Mutational analysis of a nanobody designed against UPF0102 protein IW254_000849

An arginine projecting from a helix marks the site studied here on the Corynebacterium UPF0102 protein IW254_000849. Nearby lie a hydrophobic patch, a strand bearing an aspartate and an acidic C-terminal tail. All structures and binding effects described were computed, and none was measured.

Target sequence: MSTHTADLGVTGERIARQFYEDGGFKLIDANYRSKAGEIDLIVGSDPGSGPANVVFVEVKTRRGRGFGTVESVSHRKMARMRKVAAEWLRGKPLVDVRFDVVEVLIRDHDDHAQLRVFQGVDDGSC

Starting nanobody: QVQLVESGGGLVQAEGSLRLSCLVSGDIEVVFGMGWYRQAPGKQREFVARISGSGTTKYADSVRGRFTISKDNSKKTLYLQMGSLQPEDTAVYYCRLRAVDDYWGQGTQVTVSS

The two are predicted to dock like this:
Amino acid sequence: MSTHTADLGVTGERIARQFYEDGGFKLIDANYRSKAGEIDLIVGSDPGSGPANVVFVEVKTRRGRGFGTVESVSHRKMARMRKVAAEWLRGKPLVDVRFDVVEVLIRDHDDHAQLRVFQGVDDGSC
Amino acid sequence: QVQLVESGGGLVQAEGSLRLSCLVSGDIEVVFGMGWYRQAPGKQREFVARISGSGTTKYADSVRGRFTISKDNSKKTLYLQMGSLQPEDTAVYYCRLRAVDDYWGQGTQVTVSS
């Protein structure tokens, strides 16, 4: 096996970015860092009428045969994401905010990518 | 320190209306959204309505078409206009503010008599 695992995260983020761009979103920022943590992707869309949407995305990439247990976002992880998002939003125009988690599975034998997307993980609608 | 104070609850007859208010005091730099939740005796707290910072709304199916959420940023107040009230709407109603932390009010009682 070569050393291609070293760029696994970059590959996963590129694939996740393409998913959002295919859905009509545009990349606003990538790998945004603050003292509270980081956000892998920040994407946005303008629906043409009404407020713009901004999505803060956590990308989890793995190599293997299949997805593991369904990903859940811990309370601590979610609190960290909210802190980083708030820092990014400071001083910006009001927008609609959503938090997503994207799992990217890159298969060992053919490098085919599969995605599992959890949209709105902190929306409060139980 | 951030505080949320609900008001406007009370006793009302079925098919009546009430308007709940939630006053936000304190400083918050970034608000992700605000909402209303309710808890009837013996039941878990349930979502009623939310409004984003930009004004986009979402409602529980049980209240869609009867309740309207709104806000007045200059007064730092969230509203819930409740129409066509039924006995099943009887609950304590809570205001929620989503920011870096979650903030909840103490609740206001709404009682709908038949």

Numbering is sequential along each chain and follows no antibody scheme. Mutated residues belong to the nanobody, and the residues they contact belong to the target. Each mutant was built on and compared with the reference, the best design up to that point.

1. A99→E/V100→W altered CDR3, where alanine grazed target R82, and valine packed on K83 and hydrogen-bonded to R82 through its backbone. The mutant was predicted to bind more weakly and was dropped. It had no reliable pose, perhaps because tryptophan crowded the helix.

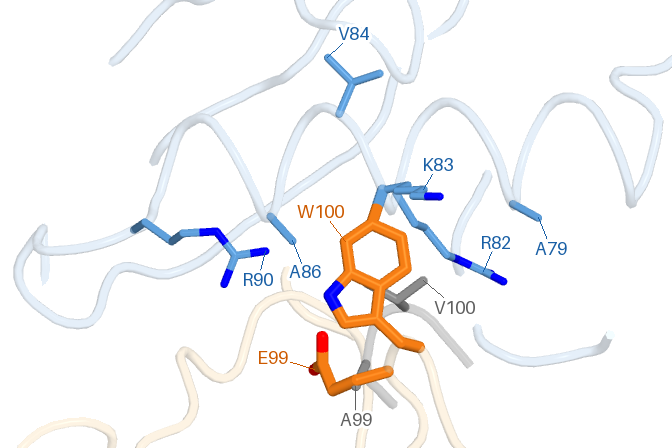
A99→E/V100→W near target R82 and K83, with old side chains gray, new ones orange and target residues blue. Here and below, any dashes link polar atoms that lie close in one sampled model; only those that persist from model to model count as bonds in the text.

2. F32→Y added a hydroxyl to the CDR1 ring lying against target R82, A85, A86, L89, V97 and F99. This mutant underperformed in silico and was set aside. Its placement was uncertain; burying a hydroxyl can be costly without a hydrogen-bond partner.

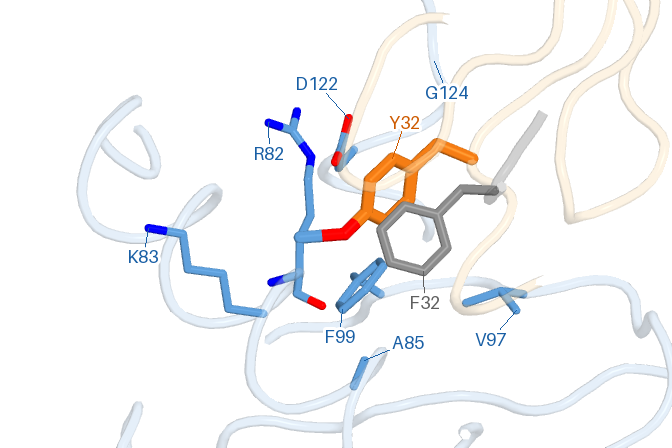
F32→Y beside target R82, A85, V97 and F99.

3. R96→W replaced a CDR3 arginine that only brushed target G124. Tighter binding was predicted, and the mutant became the reference. Tryptophan packed on G124, whose exposed backbone plausibly suited a flat ring.

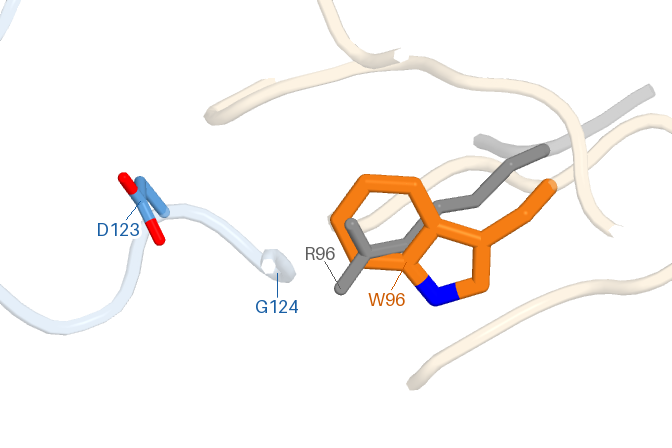
R96→W beside target D123 and G124.

4. K58→E/R98→P removed a CDR2 lysine hydrogen-bonded to target S125 and a CDR3 arginine that packed on R82 and formed a salt bridge with D122. The pair was expected to reduce affinity sharply and was discarded. No dependable pose emerged. Both changes removed positive charge near the acidic tail, and proline may have distorted CDR3.

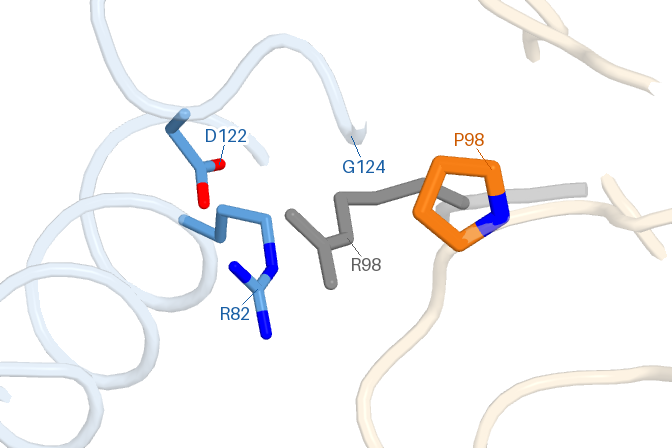
R98→P laid onto the earlier design's pose, with target R82 and D122.

5. R50→F/R98→L made hydrophobic two arginines that formed salt bridges with target D123 and D122, respectively. A far poorer predicted binder resulted, leaving the reference unchanged. It could not be placed confidently, possibly because both aspartates lost their partners at once.

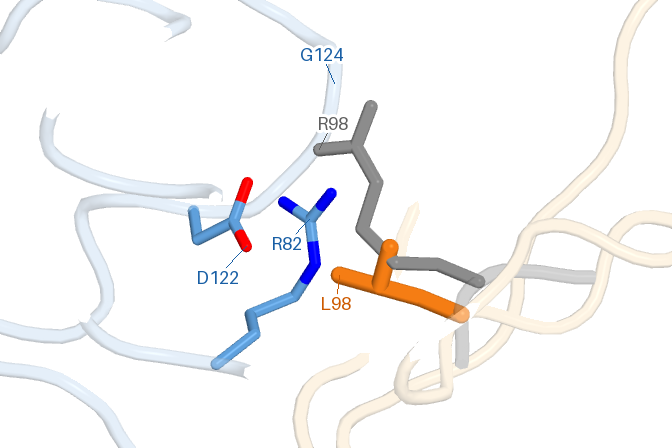
R98→L near target R82 and D122.

6. F32→Y/G53→R revisited the ring in the hydrophobic patch and replaced a CDR2 glycine that skimmed target D96 and V97. The mutant was predicted to bind much more tightly and became the reference. The pose shifted, and the nanobody's Y37, F47 and R50 loosened their hold on the tail. Y32 hydrogen-bonded to the backbone of target R82 and A86, while R53 packed on V95 and bonded to its backbone and, through its own backbone, to D96. Since F32→Y alone had underperformed, the new pose may have been what satisfied the hydroxyl.

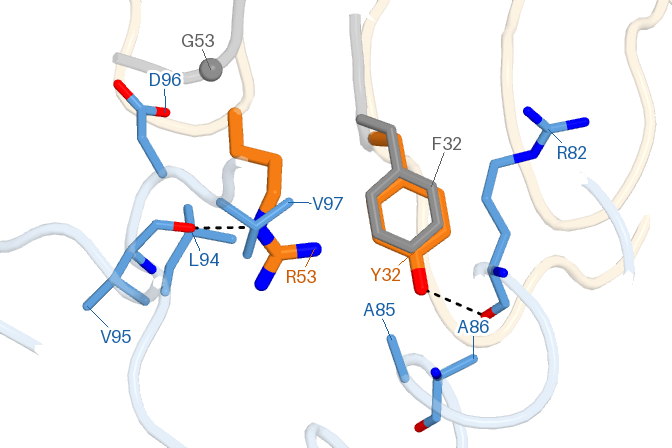
F32→Y/G53→R with target R82, A86, V95 and D96.

7. S52→G/R53→K changed the CDR2 serine bonded to target D96 and the arginine holding V95. This was expected to be a much weaker binder and was not kept. Glycine made no lasting contact and lysine merely grazed L94 to D96. Renewed framework contacts with the tail apparently could not replace these hydrogen bonds.

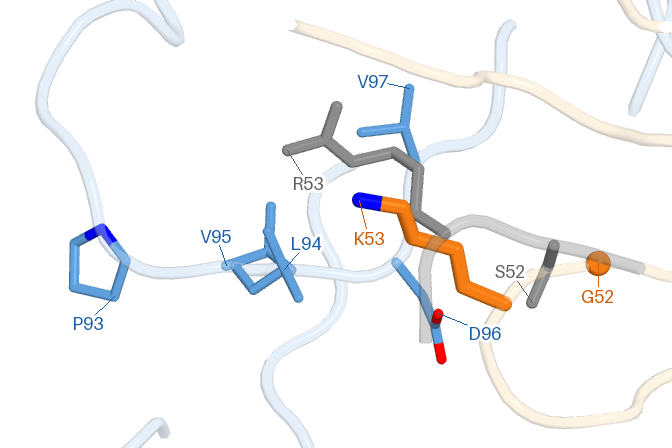
S52→G/R53→K beside target L94, V95 and D96.

8. Y32→L replaced the ring that bonded to the target helix and packed on R82, L89, V97 and F99. The mutant underperformed greatly in silico and was rejected. Leucine reached only R82, suggesting that hydrophobicity without the ring's size and hydroxyl was insufficient.

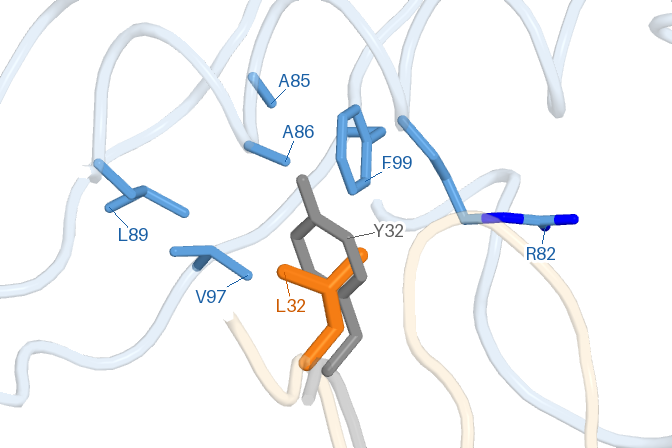
Y32→L with target R82, L89, V97 and F99.

9. R53→A/T56→V shortened the arginine on target V95 and replaced a CDR2 threonine at the fringe of D96. Weaker binding was predicted, so the reference stood. Alanine packed on L94 and kept the backbone bond to D96, while valine remained marginal. Losing V95 may have contributed.

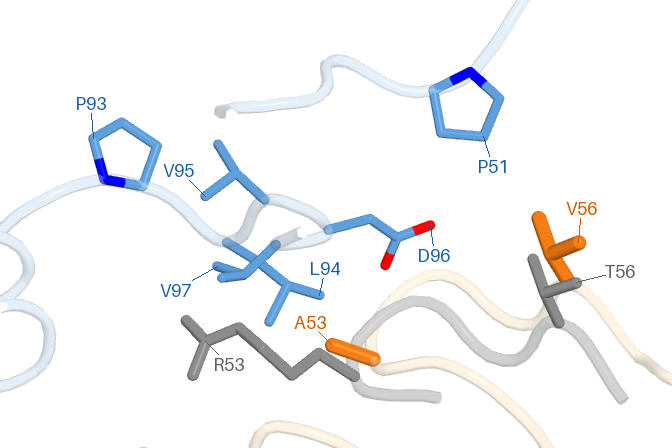
R53→A/T56→V near target L94, V95 and D96.

10. R53→I/S54→G changed the same arginine and a serine that bonded to target D96 through both side chain and backbone. Predicted binding was about the same, and the reference was retained. Isoleucine packed on L94, glycine kept the backbone bond, and the nanobody's Y32 gained contact with A85. Nonpolar packing may have offset the lost hydrogen bonds.

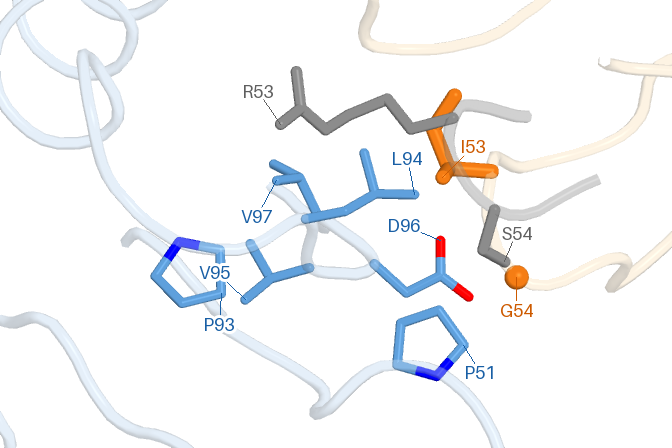
R53→I/S54→G near target L94, V95 and D96.

11. Y32→H/R50→K exchanged the tyrosine in the hydrophobic patch and a CDR2 arginine now scarcely touching target D123. The mutant was a much poorer predicted binder and was dropped. No pose was trustworthy. Histidine, smaller and more polar, probably filled the patch badly, although its effect was not isolated.

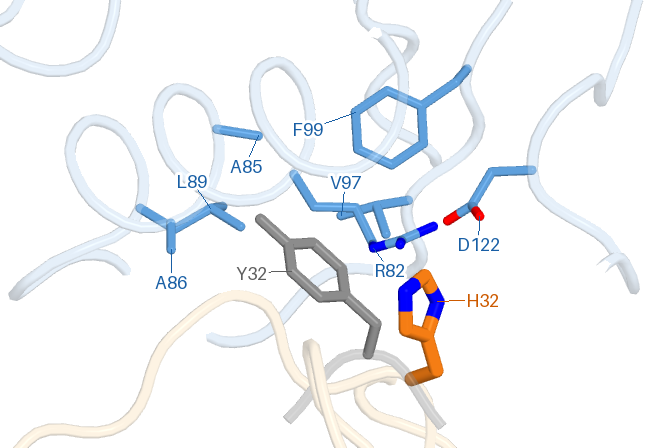
Y32→H among target R82, A86, L89 and V97.

12. R98→A/V100→N removed the CDR3 arginine paired with target D122 and the valine packed on K83. A large reduction in affinity was expected, and neither mutation was kept. The complex was poorly defined, plausibly because both positions lost nonpolar packing surface.

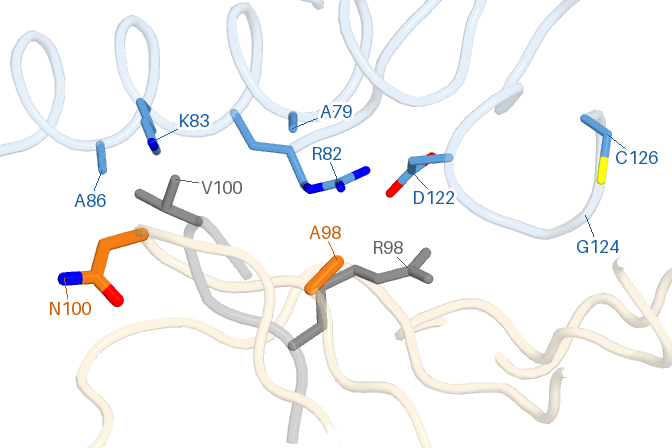
R98→A/V100→N with target R82, K83 and D122.

13. A99→W enlarged a CDR3 alanine whose backbone bonded to target R82. It underperformed in silico and went no further. That bond survived, but tryptophan added no contact and the nanobody's R53 stopped packing on V95, hinting that the bulk disturbed the overall fit.

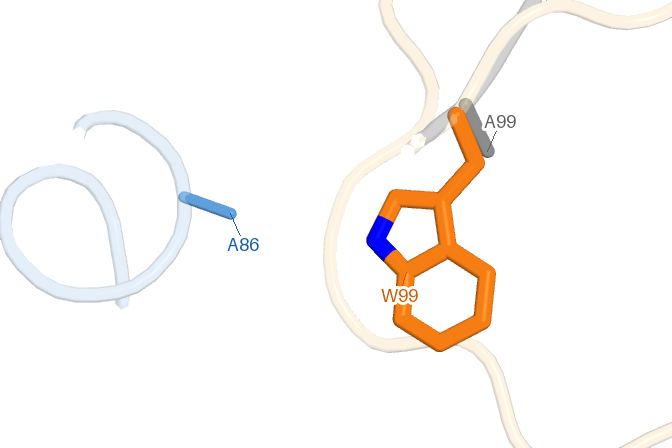
A99→W near target A86.

14. V100→L lengthened the side chain resting on target K83. The mutant was expected to be a weaker binder and was set aside. Local contacts persisted, but the nanobody's V30 lost L89. Leucine branches farther from the backbone and may have seated CDR3 differently.

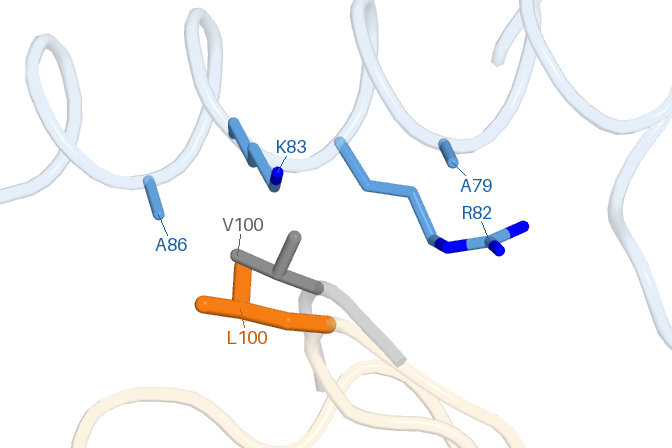
V100→L beside target R82 and K83.

15. R53→G/V100→L combined that substitution over target K83 with removal of the arginine on V95. Binding was predicted to be much weaker, and the reference stood. Leucine kept the local contacts, but glycine only grazed D96. As the loss exceeded that with V100→L alone, a side chain at position 53 appeared to matter.

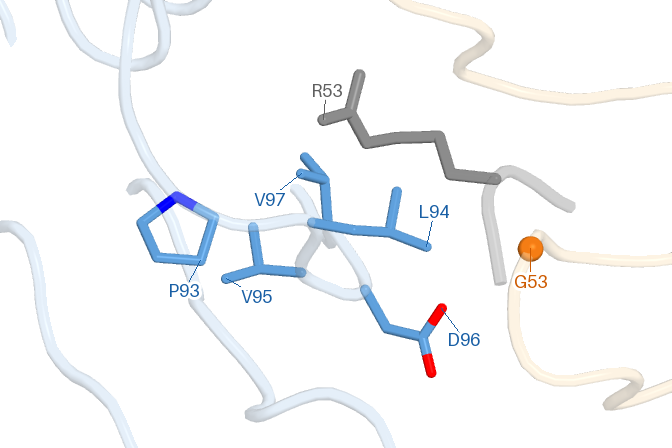
R53→G near target V95 and D96.

16. R98→K/D102→E conserved charge in the arginine paired with target D122 and in a CDR3 aspartate lacking any stable contact. The mutant underperformed severely in silico and was discarded. It had no reliable pose, suggesting that charge alone did not reproduce arginine's fit, though the glutamate may have contributed.

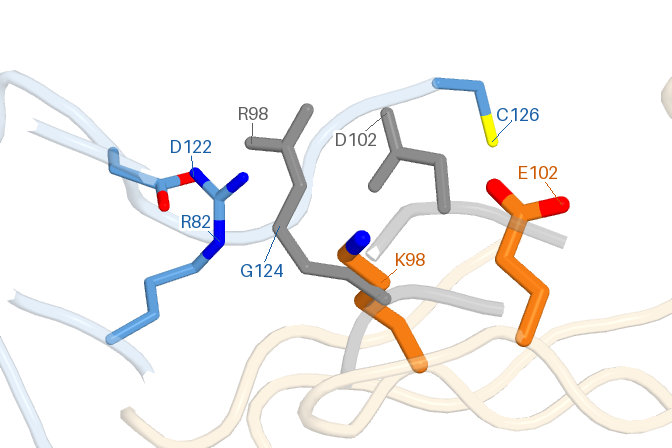
R98→K/D102→E near target R82 and D122.

17. S54→Y/V100→A enlarged a serine bonded to target D96 and trimmed the valine on K83. This poorer predicted binder was not retained. Alanine preserved the local contacts, while tyrosine packed on P51, L94 and D96. Positions 53 and 54 both lost their hydrogen bonds to D96, and R53 its packing on V95, perhaps because the ring displaced CDR2.

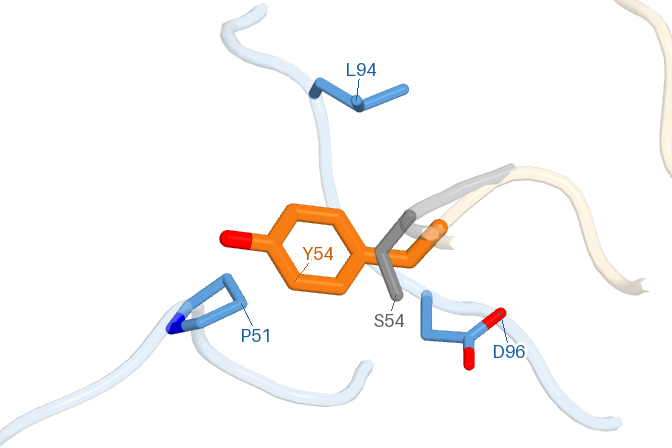
S54→Y with target P51, L94 and D96.

18. T56→R/D101→Y altered two peripheral residues, a CDR2 threonine grazing target D96 and a CDR3 aspartate grazing A79 and R82. The pair was expected to enhance affinity and became the reference. Arginine still only brushed D96, and tyrosine A79, so the contacts did not explain the gain.

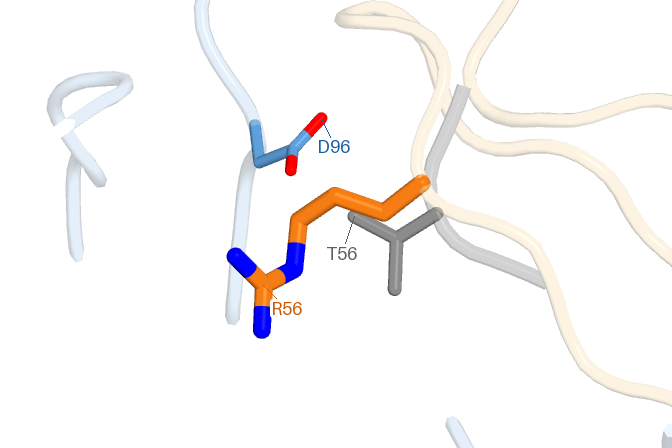
T56→R near target D96.

19. R98→M/V100→I replaced the arginine bonded to target D122 and S125 and the valine packed on A79 and K83. Predicted binding was essentially unchanged, and the reference was kept. Methionine packed on R82 and D122, isoleucine packed on R82 and K83, and the nanobody's R56 gained hydrogen bonds to target P51 and N53. These contacts, with relief of the like-charge pairing with R82, may have offset the lost salt bridge.

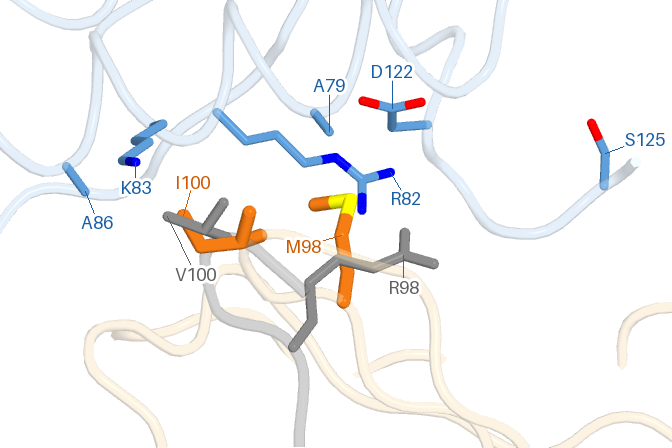
R98→M/V100→I with target R82, K83, D122 and S125.

The best design was mutant 18, carrying F32→Y/G53→R/T56→R/R96→W/D101→Y. It had a confidently modelled interface and was predicted to bind much more tightly than the starting nanobody.

Final nanobody: QVQLVESGGGLVQAEGSLRLSCLVSGDIEVVYGMGWYRQAPGKQREFVARISRSGRTKYADSVRGRFTISKDNSKKTLYLQMGSLQPEDTAVYYCWLRAVYDYWGQGTQVTVSS

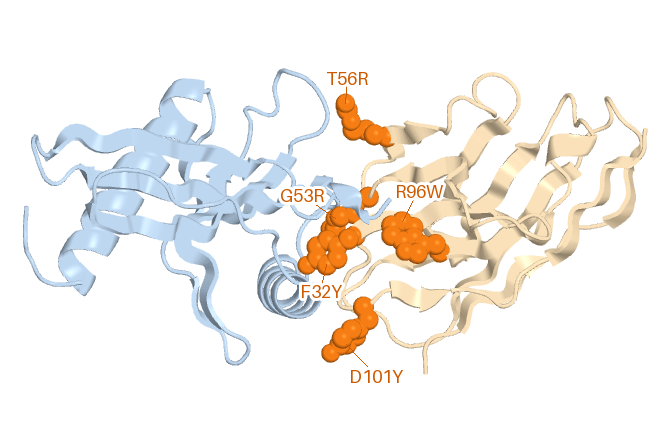
The final complex, with the target pale blue, the nanobody pale orange and side chains that differ from the start as orange spheres.

The predictions favored a large aromatic ring at nanobody position 32 against target R82, L89, V97 and F99, with tyrosine preferred once R53 was present. Beside it, the nanobody's V30 covered A86 and L89, and its E29 paired with R90. Along target V95 and D96, they favored small hydrogen-bonding residues at 52 and 54 flanking an arginine at 53, although isoleucine there was tolerated with G54.

In CDR3, the predictions favored tryptophan at 96 and a long side chain at 98 between target R82 and D122, either arginine or, alongside I100, methionine. Position 99 suited alanine, and position 100 a β-branched hydrophobic residue over K83. R56 and Y101 were favored as a pair. The models argued against smaller residues at 32, glycine at 53, bulky rings at 54, 99 or 100, and trading the CDR2 hydrogen bonds for framework contacts with the tail.